# Molecular recognition of a B box-type domain by a minibinder

The target is a B box-type domain-containing protein from Desulforhabdus, possibly a single domain of it.

Target sequence: MQTKEDEKVCGMCGEREFFTTCSGCGIPLCRKCAHLELHGHGCGTVMILYYCRTCVQDPYMNPNAMLREPEK

Starting minibinder: SYYFEFNFRNYTVYVNVFFLKGGRLLIILEIIDKKGRTSHFEYILDGNTLTRIREKSYLSEMIRMRILKRAVERIMRILQ

Every structure and binding effect described here is a computational prediction, not a measurement.

## The paired strand and the helix face

Round 1 applies Asn48Pro/Arg66Met/Leu68Tyr to the template, meaning the best design so far, here the starting sequence. Under these changes, predicted binding is worse. Binder Pro48 retains a backbone hydrogen bond with target Ile48 but shifts its packing to target Met47. On the binder's helix, Met66 gives up the arginine's salt bridge to target Glu69 and its hydrogen bond to the backbone of target Leu67, while Tyr68 only grazes target Leu38, against which the leucine rested. Any of these losses may contribute, and the changes are dropped.

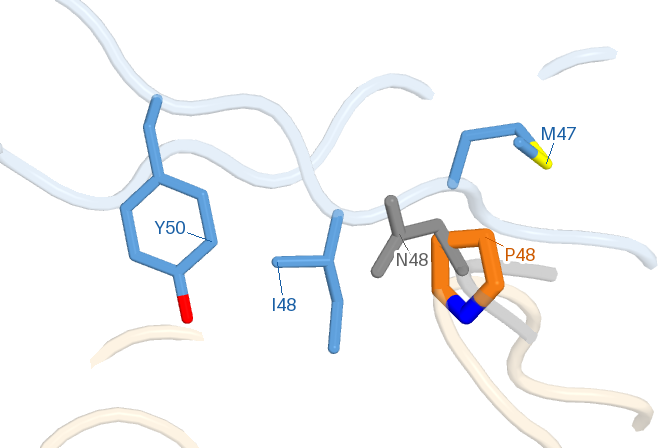
Asn48Pro near target Met47, Ile48 and Tyr50, with the old side chain gray, the new one orange and target residues blue. These views use one predicted model apiece and draw its polar contacts as dashes; some don't hold up in repeat predictions, and the text doesn't count them.

Round 2 sets Arg66Phe against the template, and the computed result is a tie. The arginine's polar links to target Leu67 and Glu69 disappear, as does the salt bridge from binder Arg9 to that glutamate. The ring instead lies along the target loop at Arg68, Glu69 and Pro70, where the broader packing may compensate. As with any tie, the template stays.

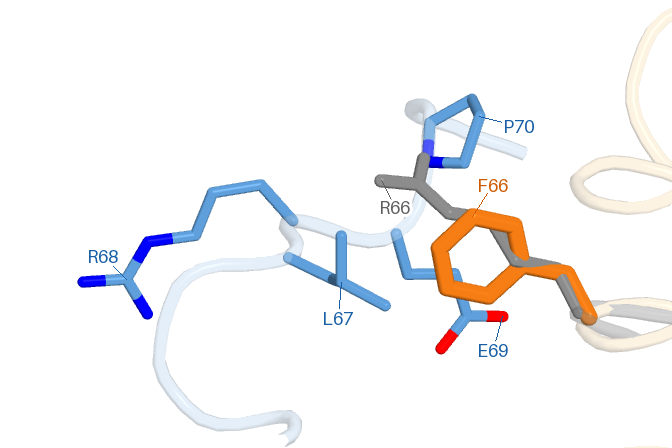
Arg66Phe beside target Leu67, Arg68, Glu69 and Pro70.

In round 3, with Asn48Leu in place, the target is predicted to be engaged about as well as by the template. Either residue in this binder loop leans on target Ile48 and hydrogen-bonds to it through the backbone, which requires no side-chain amide.

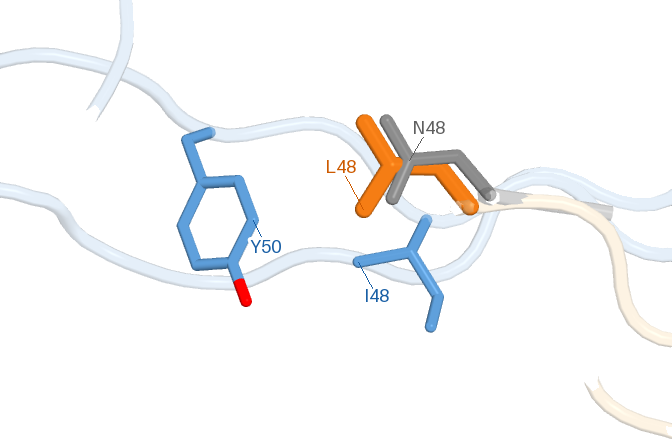
Asn48Leu with target Ile48 and Tyr50.

Round 4 puts Met65Phe/Val72Leu/Glu73Phe into the helix, and with these included the binder is expected to underperform the template by a wide margin. The original residues together cover a hydrophobic patch on the target's strands: Leu36, Leu38, Val46 and Ile48. The variant cannot be placed reliably on the target, so its contacts are unknown. Larger side chains may crowd the patch, but no single change can be blamed, and none is kept.

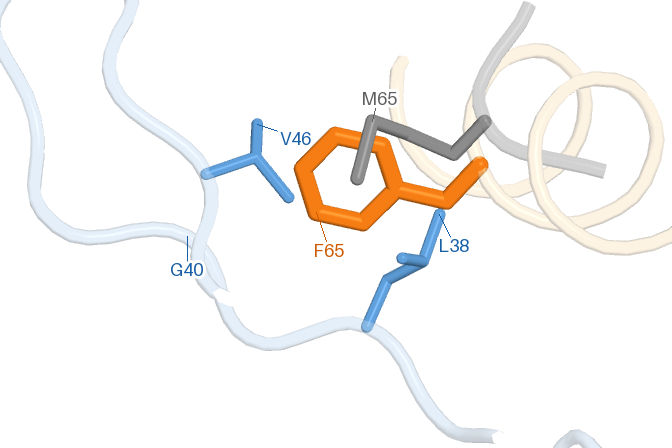
Met65Phe with target Leu38, Gly40 and Val46.

For the binder carrying Asn48Met/Leu50Phe/Gln80Trp, in round 5, the modelled association is disfavored relative to the template. Binder Met48 and Phe50 preserve the backbone pairing with target Ile48 and Val46, and the methionine also reaches target Tyr50. However, binder Thr49 comes away from target Met47, and the C-terminal Trp80 touches target Arg31 without the glutamine's hydrogen bonds. The added hydrophobic bulk apparently does not repay such losses, and the template stands.

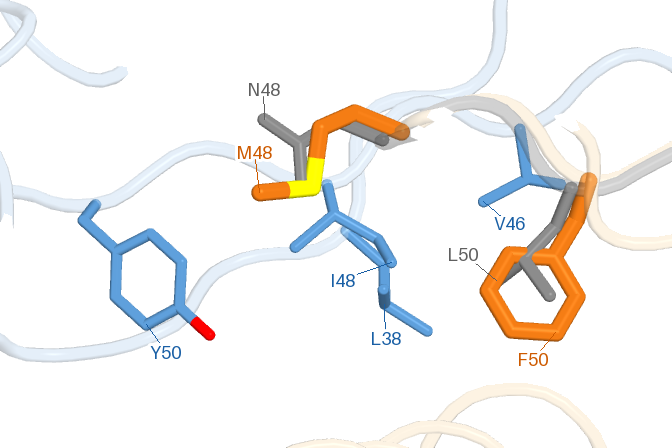
Leu50Phe and Asn48Met among target Leu38, Val46, Ile48 and Tyr50.

## Around the target's charged loop

The Phe8Lys variant of round 6, set against the template, is a stronger predicted binder. On the binder's first strand, Phe8 only brushes target Glu69, whereas Lys8 forms a salt bridge with it. A flexible, positively charged side chain suits a carboxylate better than an aromatic ring does, which probably explains the gain. Phe8Lys is carried forward in the new template.

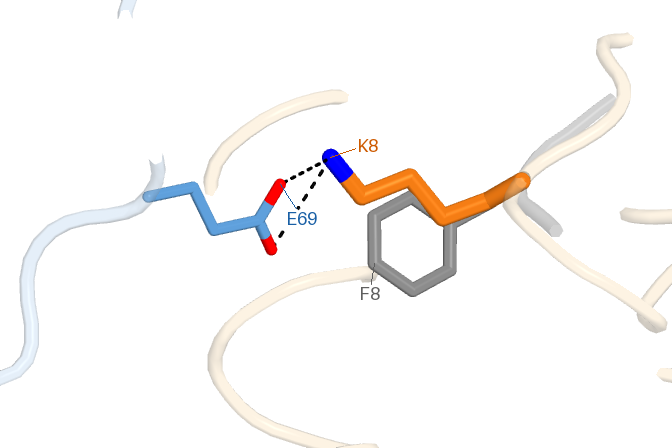
Phe8Lys next to target Glu69.

Under Arg66Asp/Lys69Leu/Met76Val, the helix changes of round 7, predicted binding is essentially unaffected. Binder Asp66 replaces a salt bridge to target Glu69 with a close approach of like charges. Binder Leu69 loses the salt bridge to target Glu37, but removes a positive charge near target Arg68 and rests on target Leu36, Glu37 and Leu38. Binder Val76 settles against target Leu36, which the methionine only skimmed. Gains and losses may cancel, and the changes are not kept.

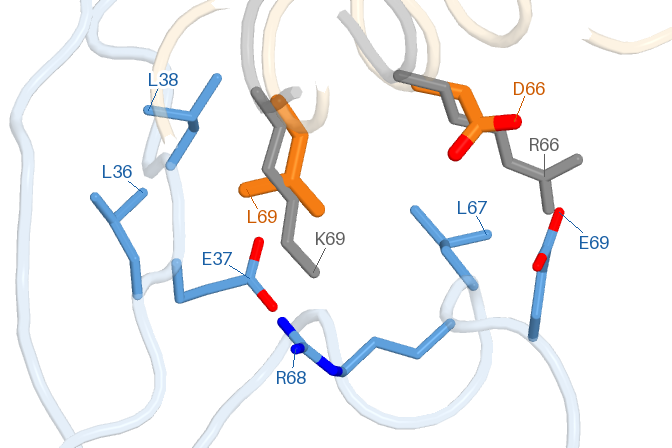
Lys69Leu and Arg66Asp with target Leu36 to Leu38 and Leu67 to Glu69.

## The surroundings of target Ile48

Round 8 compares Val72Ile with the template, and predicted binding comes out even. In this template binder Val72 packs against target Ile48 alone, and the extra carbon of isoleucine finds no further partner.

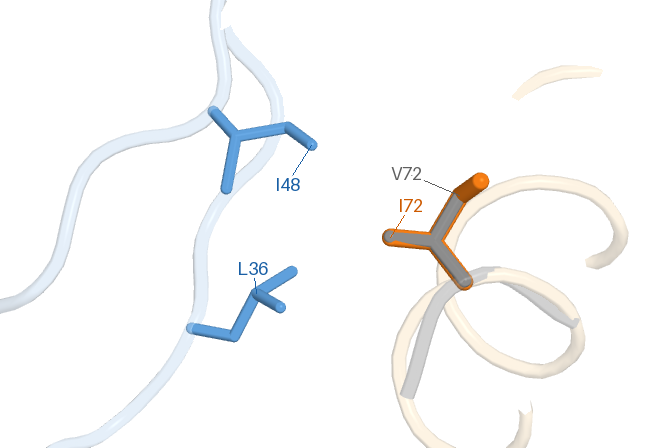
Val72Ile with target Leu36 and Ile48.

Round 9 repeats Asn48Leu, now alongside binder Lys8, and the modelled variant engages the target as well as the template does. The backbone hydrogen bond and packing with target Ile48 again persist, suggesting that the main chain does much of the work here.

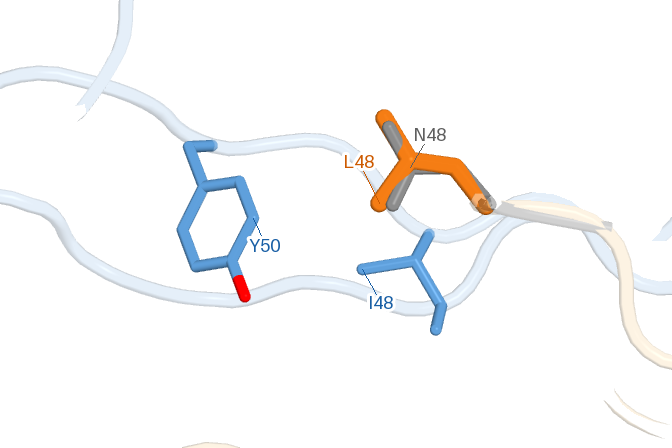
Asn48Leu near target Ile48 and Tyr50.

With Arg9Glu/Leu45Ile/Val72Gln included, the binder of round 10 is expected to fall far short of the template. No trustworthy bound arrangement emerges, so only the old contacts offer clues. Binder Arg9 has no lasting contact in this template, Leu45 skims target Ile48, and Val72 rests against that same residue. A polar amide on the hydrophobic patch could be costly, as could a new acid near target Glu69, but the round does not separate them. The set is discarded.

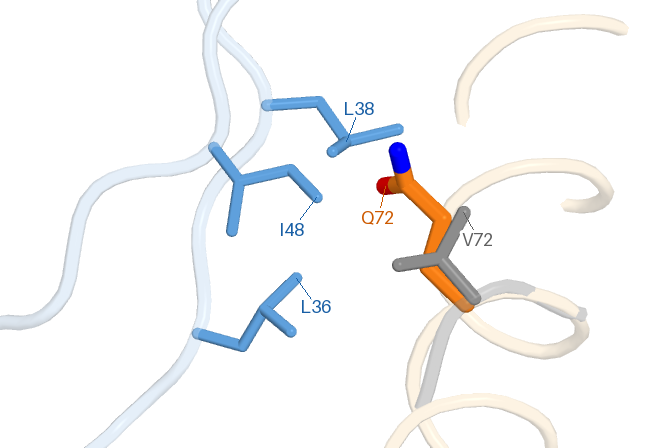
Val72Gln, with the variant overlaid on the earlier design's pose, near target Leu36, Leu38 and Ile48.

For the binder carrying Val72Thr, in round 11, the computed association is on par with the template. Threonine has nearly the shape of valine and maintains the contact with target Ile48. Some polarity is therefore tolerated here, perhaps because the small, branched shape survives.

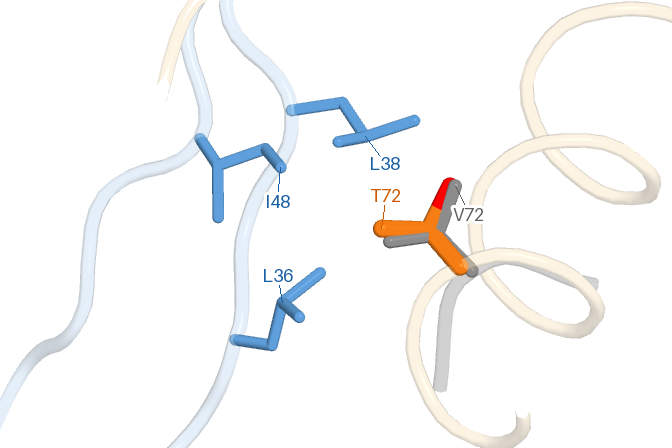
Val72Thr with target Leu36, Leu38 and Ile48.

## The rim and the end of the paired strand

The Ile78Met variant of round 12 is predicted to be an equivalent binder to the template. Neither side chain at this position, late in the binder's helix, makes lasting contact with the target, which fits the result.

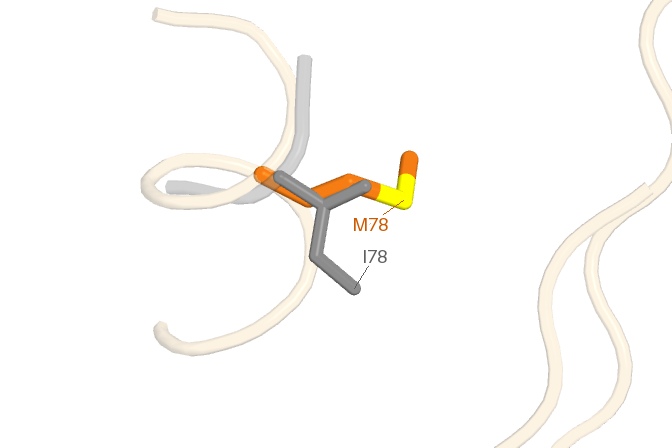
Ile78Met, with no target residue near enough to be drawn.

Under Lys8Arg/Leu45Ala/Arg52Phe, in round 13, computed binding is worse. Binder Arg8 retains the salt bridge to target Glu69, and binder Phe52 retains the backbone hydrogen bond and packing with target Gly44. Binder Ala45 loses only a glancing touch on target Ile48. The contacts do not readily explain the decline, and the changes are dropped.

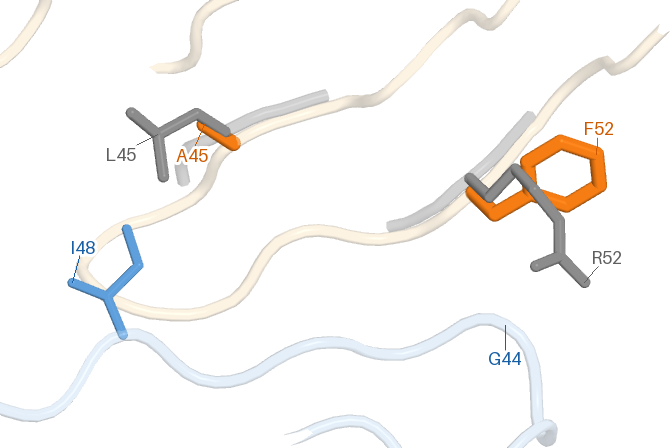
Arg52Phe and Leu45Ala with target Gly44 and Ile48.

Round 14 matches Arg52Ser against the template, and the prediction is a draw. Like arginine, serine on this binder strand sits against target Gly44 and pairs with its backbone, so a long, charged side chain seems dispensable in this template.

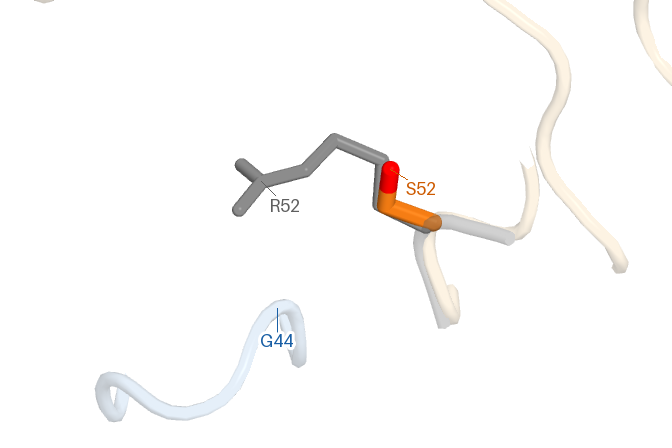
Arg52Ser beside target Gly44.

With Arg9Gly in place, in round 15, the target is expected to be engaged as well as by the template. Neither residue holds a steady contact from this binder loop. Arg9 paired with target Glu69 in the starting design, but binder Lys8 appears to have taken over that role.

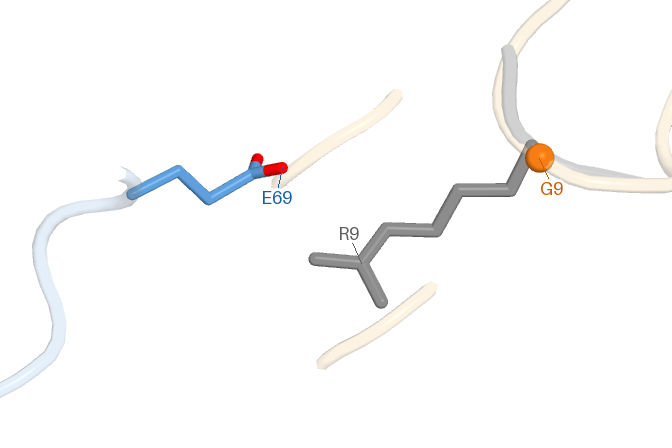
Arg9Gly with target Glu69.

Round 16 introduces Gln80Asn, and the binder is predicted to track the template closely. The shorter amide still touches target Arg31 but no longer hydrogen-bonds to it, suggesting that this bond at the binder's terminus contributes little.

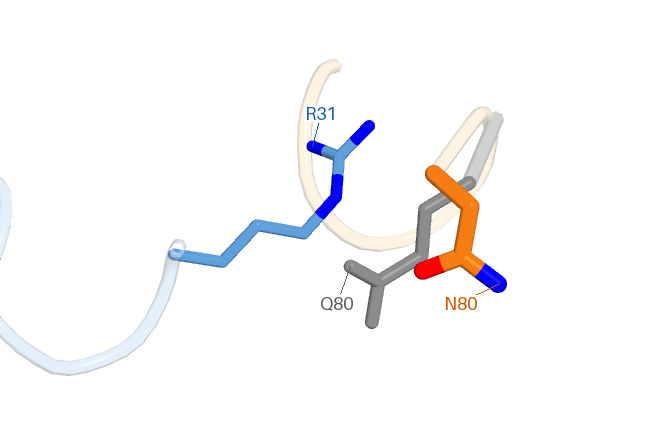
Gln80Asn next to target Arg31.

## The helix over target Leu38

For the binder carrying Met65Ile, in round 17, the predicted association is less favorable than the template's. Binder Met65 reaches from the helix to target Leu38 and Val46, while isoleucine scarcely meets either. Both side chains are hydrophobic, so the likely difference is the reach and flexibility of the unbranched methionine, which is retained.

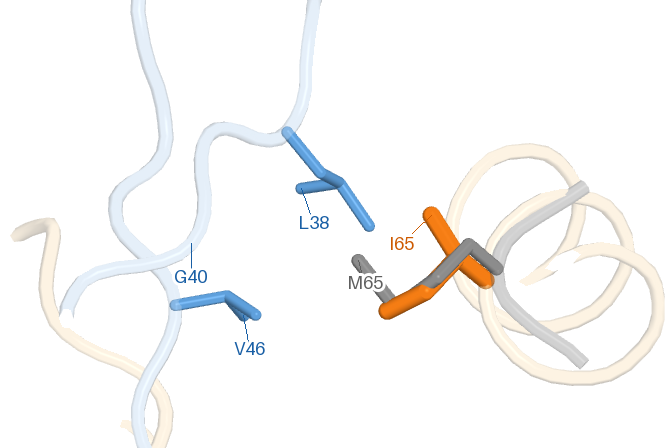
Met65Ile with target Leu38, Gly40 and Val46.

The Leu29Ile/Lys69Val/Val72Ile variant of round 18, set against the template, is a far stronger predicted binder, and it becomes the template. Binder Val69 stays on target Leu36 and Leu38, shedding both the salt bridge to target Glu37 and the like-charge approach to target Arg68. Binder Ile72 now spans target Leu36, Leu38 and Ile48, while binder position 29 has no steady contact before or after.

Other contacts shift as well. Binder Glu61 and Met65 meet target Leu67, and binder Arg52 hydrogen-bonds to the backbone of target Gly42. In exchange, binder Met65 leaves target Val46, binder Leu68 leaves target Leu38, and binder Arg66 loses its salt bridge to target Glu69. Val72Ile alone tied in round 8, so the gain appears to need at least one of its companions. Possibly the compact valine lets the helix seat differently, but an internal effect of Leu29Ile cannot be excluded.

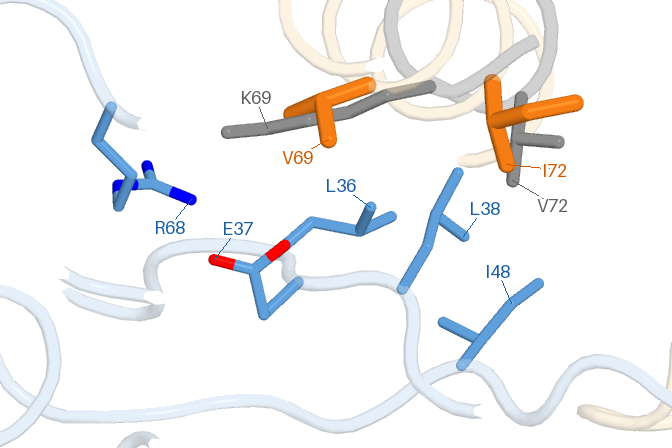
Lys69Val and Val72Ile with target Leu36, Glu37, Leu38, Ile48 and Arg68.

## The interface as a whole

The best design carries Phe8Lys/Leu29Ile/Lys69Val/Val72Ile. Its interface is modelled with confidence, and it is predicted to bind far better than the starting design.

Final sequence: SYYFEFNKRNYTVYVNVFFLKGGRLLIIIEIIDKKGRTSHFEYILDGNTLTRIREKSYLSEMIRMRILVRAIERIMRILQ

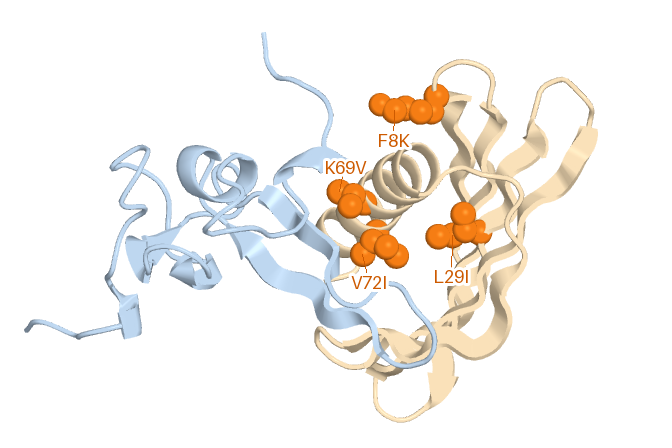
The whole final complex, with the target pale blue, the binder pale orange and the side chains that differ from the start as orange spheres.

The predictions favor a binder that pairs its backbone with the target's and covers the adjacent hydrophobic patch with a helix. Binder positions 48, 50 and 52 pair with target Ile48, Val46 and Gly44, and there is some freedom in the side chains, with leucine tolerated at 48 and serine at 52. Over target Leu36, Leu38 and Ile48, the favored helix offers a long, flexible methionine at 65 and branched aliphatic residues at 69 and 72, found together with binder Ile29. Target Glu69 is well served by a lysine at binder position 8, while binder position 66 can meet the same loop with arginine or phenylalanine.

The predictions argue against shortening binder Met65 to isoleucine. Less certainly, since these changes came in groups, they also argue against loading the helix face with larger side chains, placing glutamine at binder position 72, and combining bulky aromatics at binder positions 50 and 80.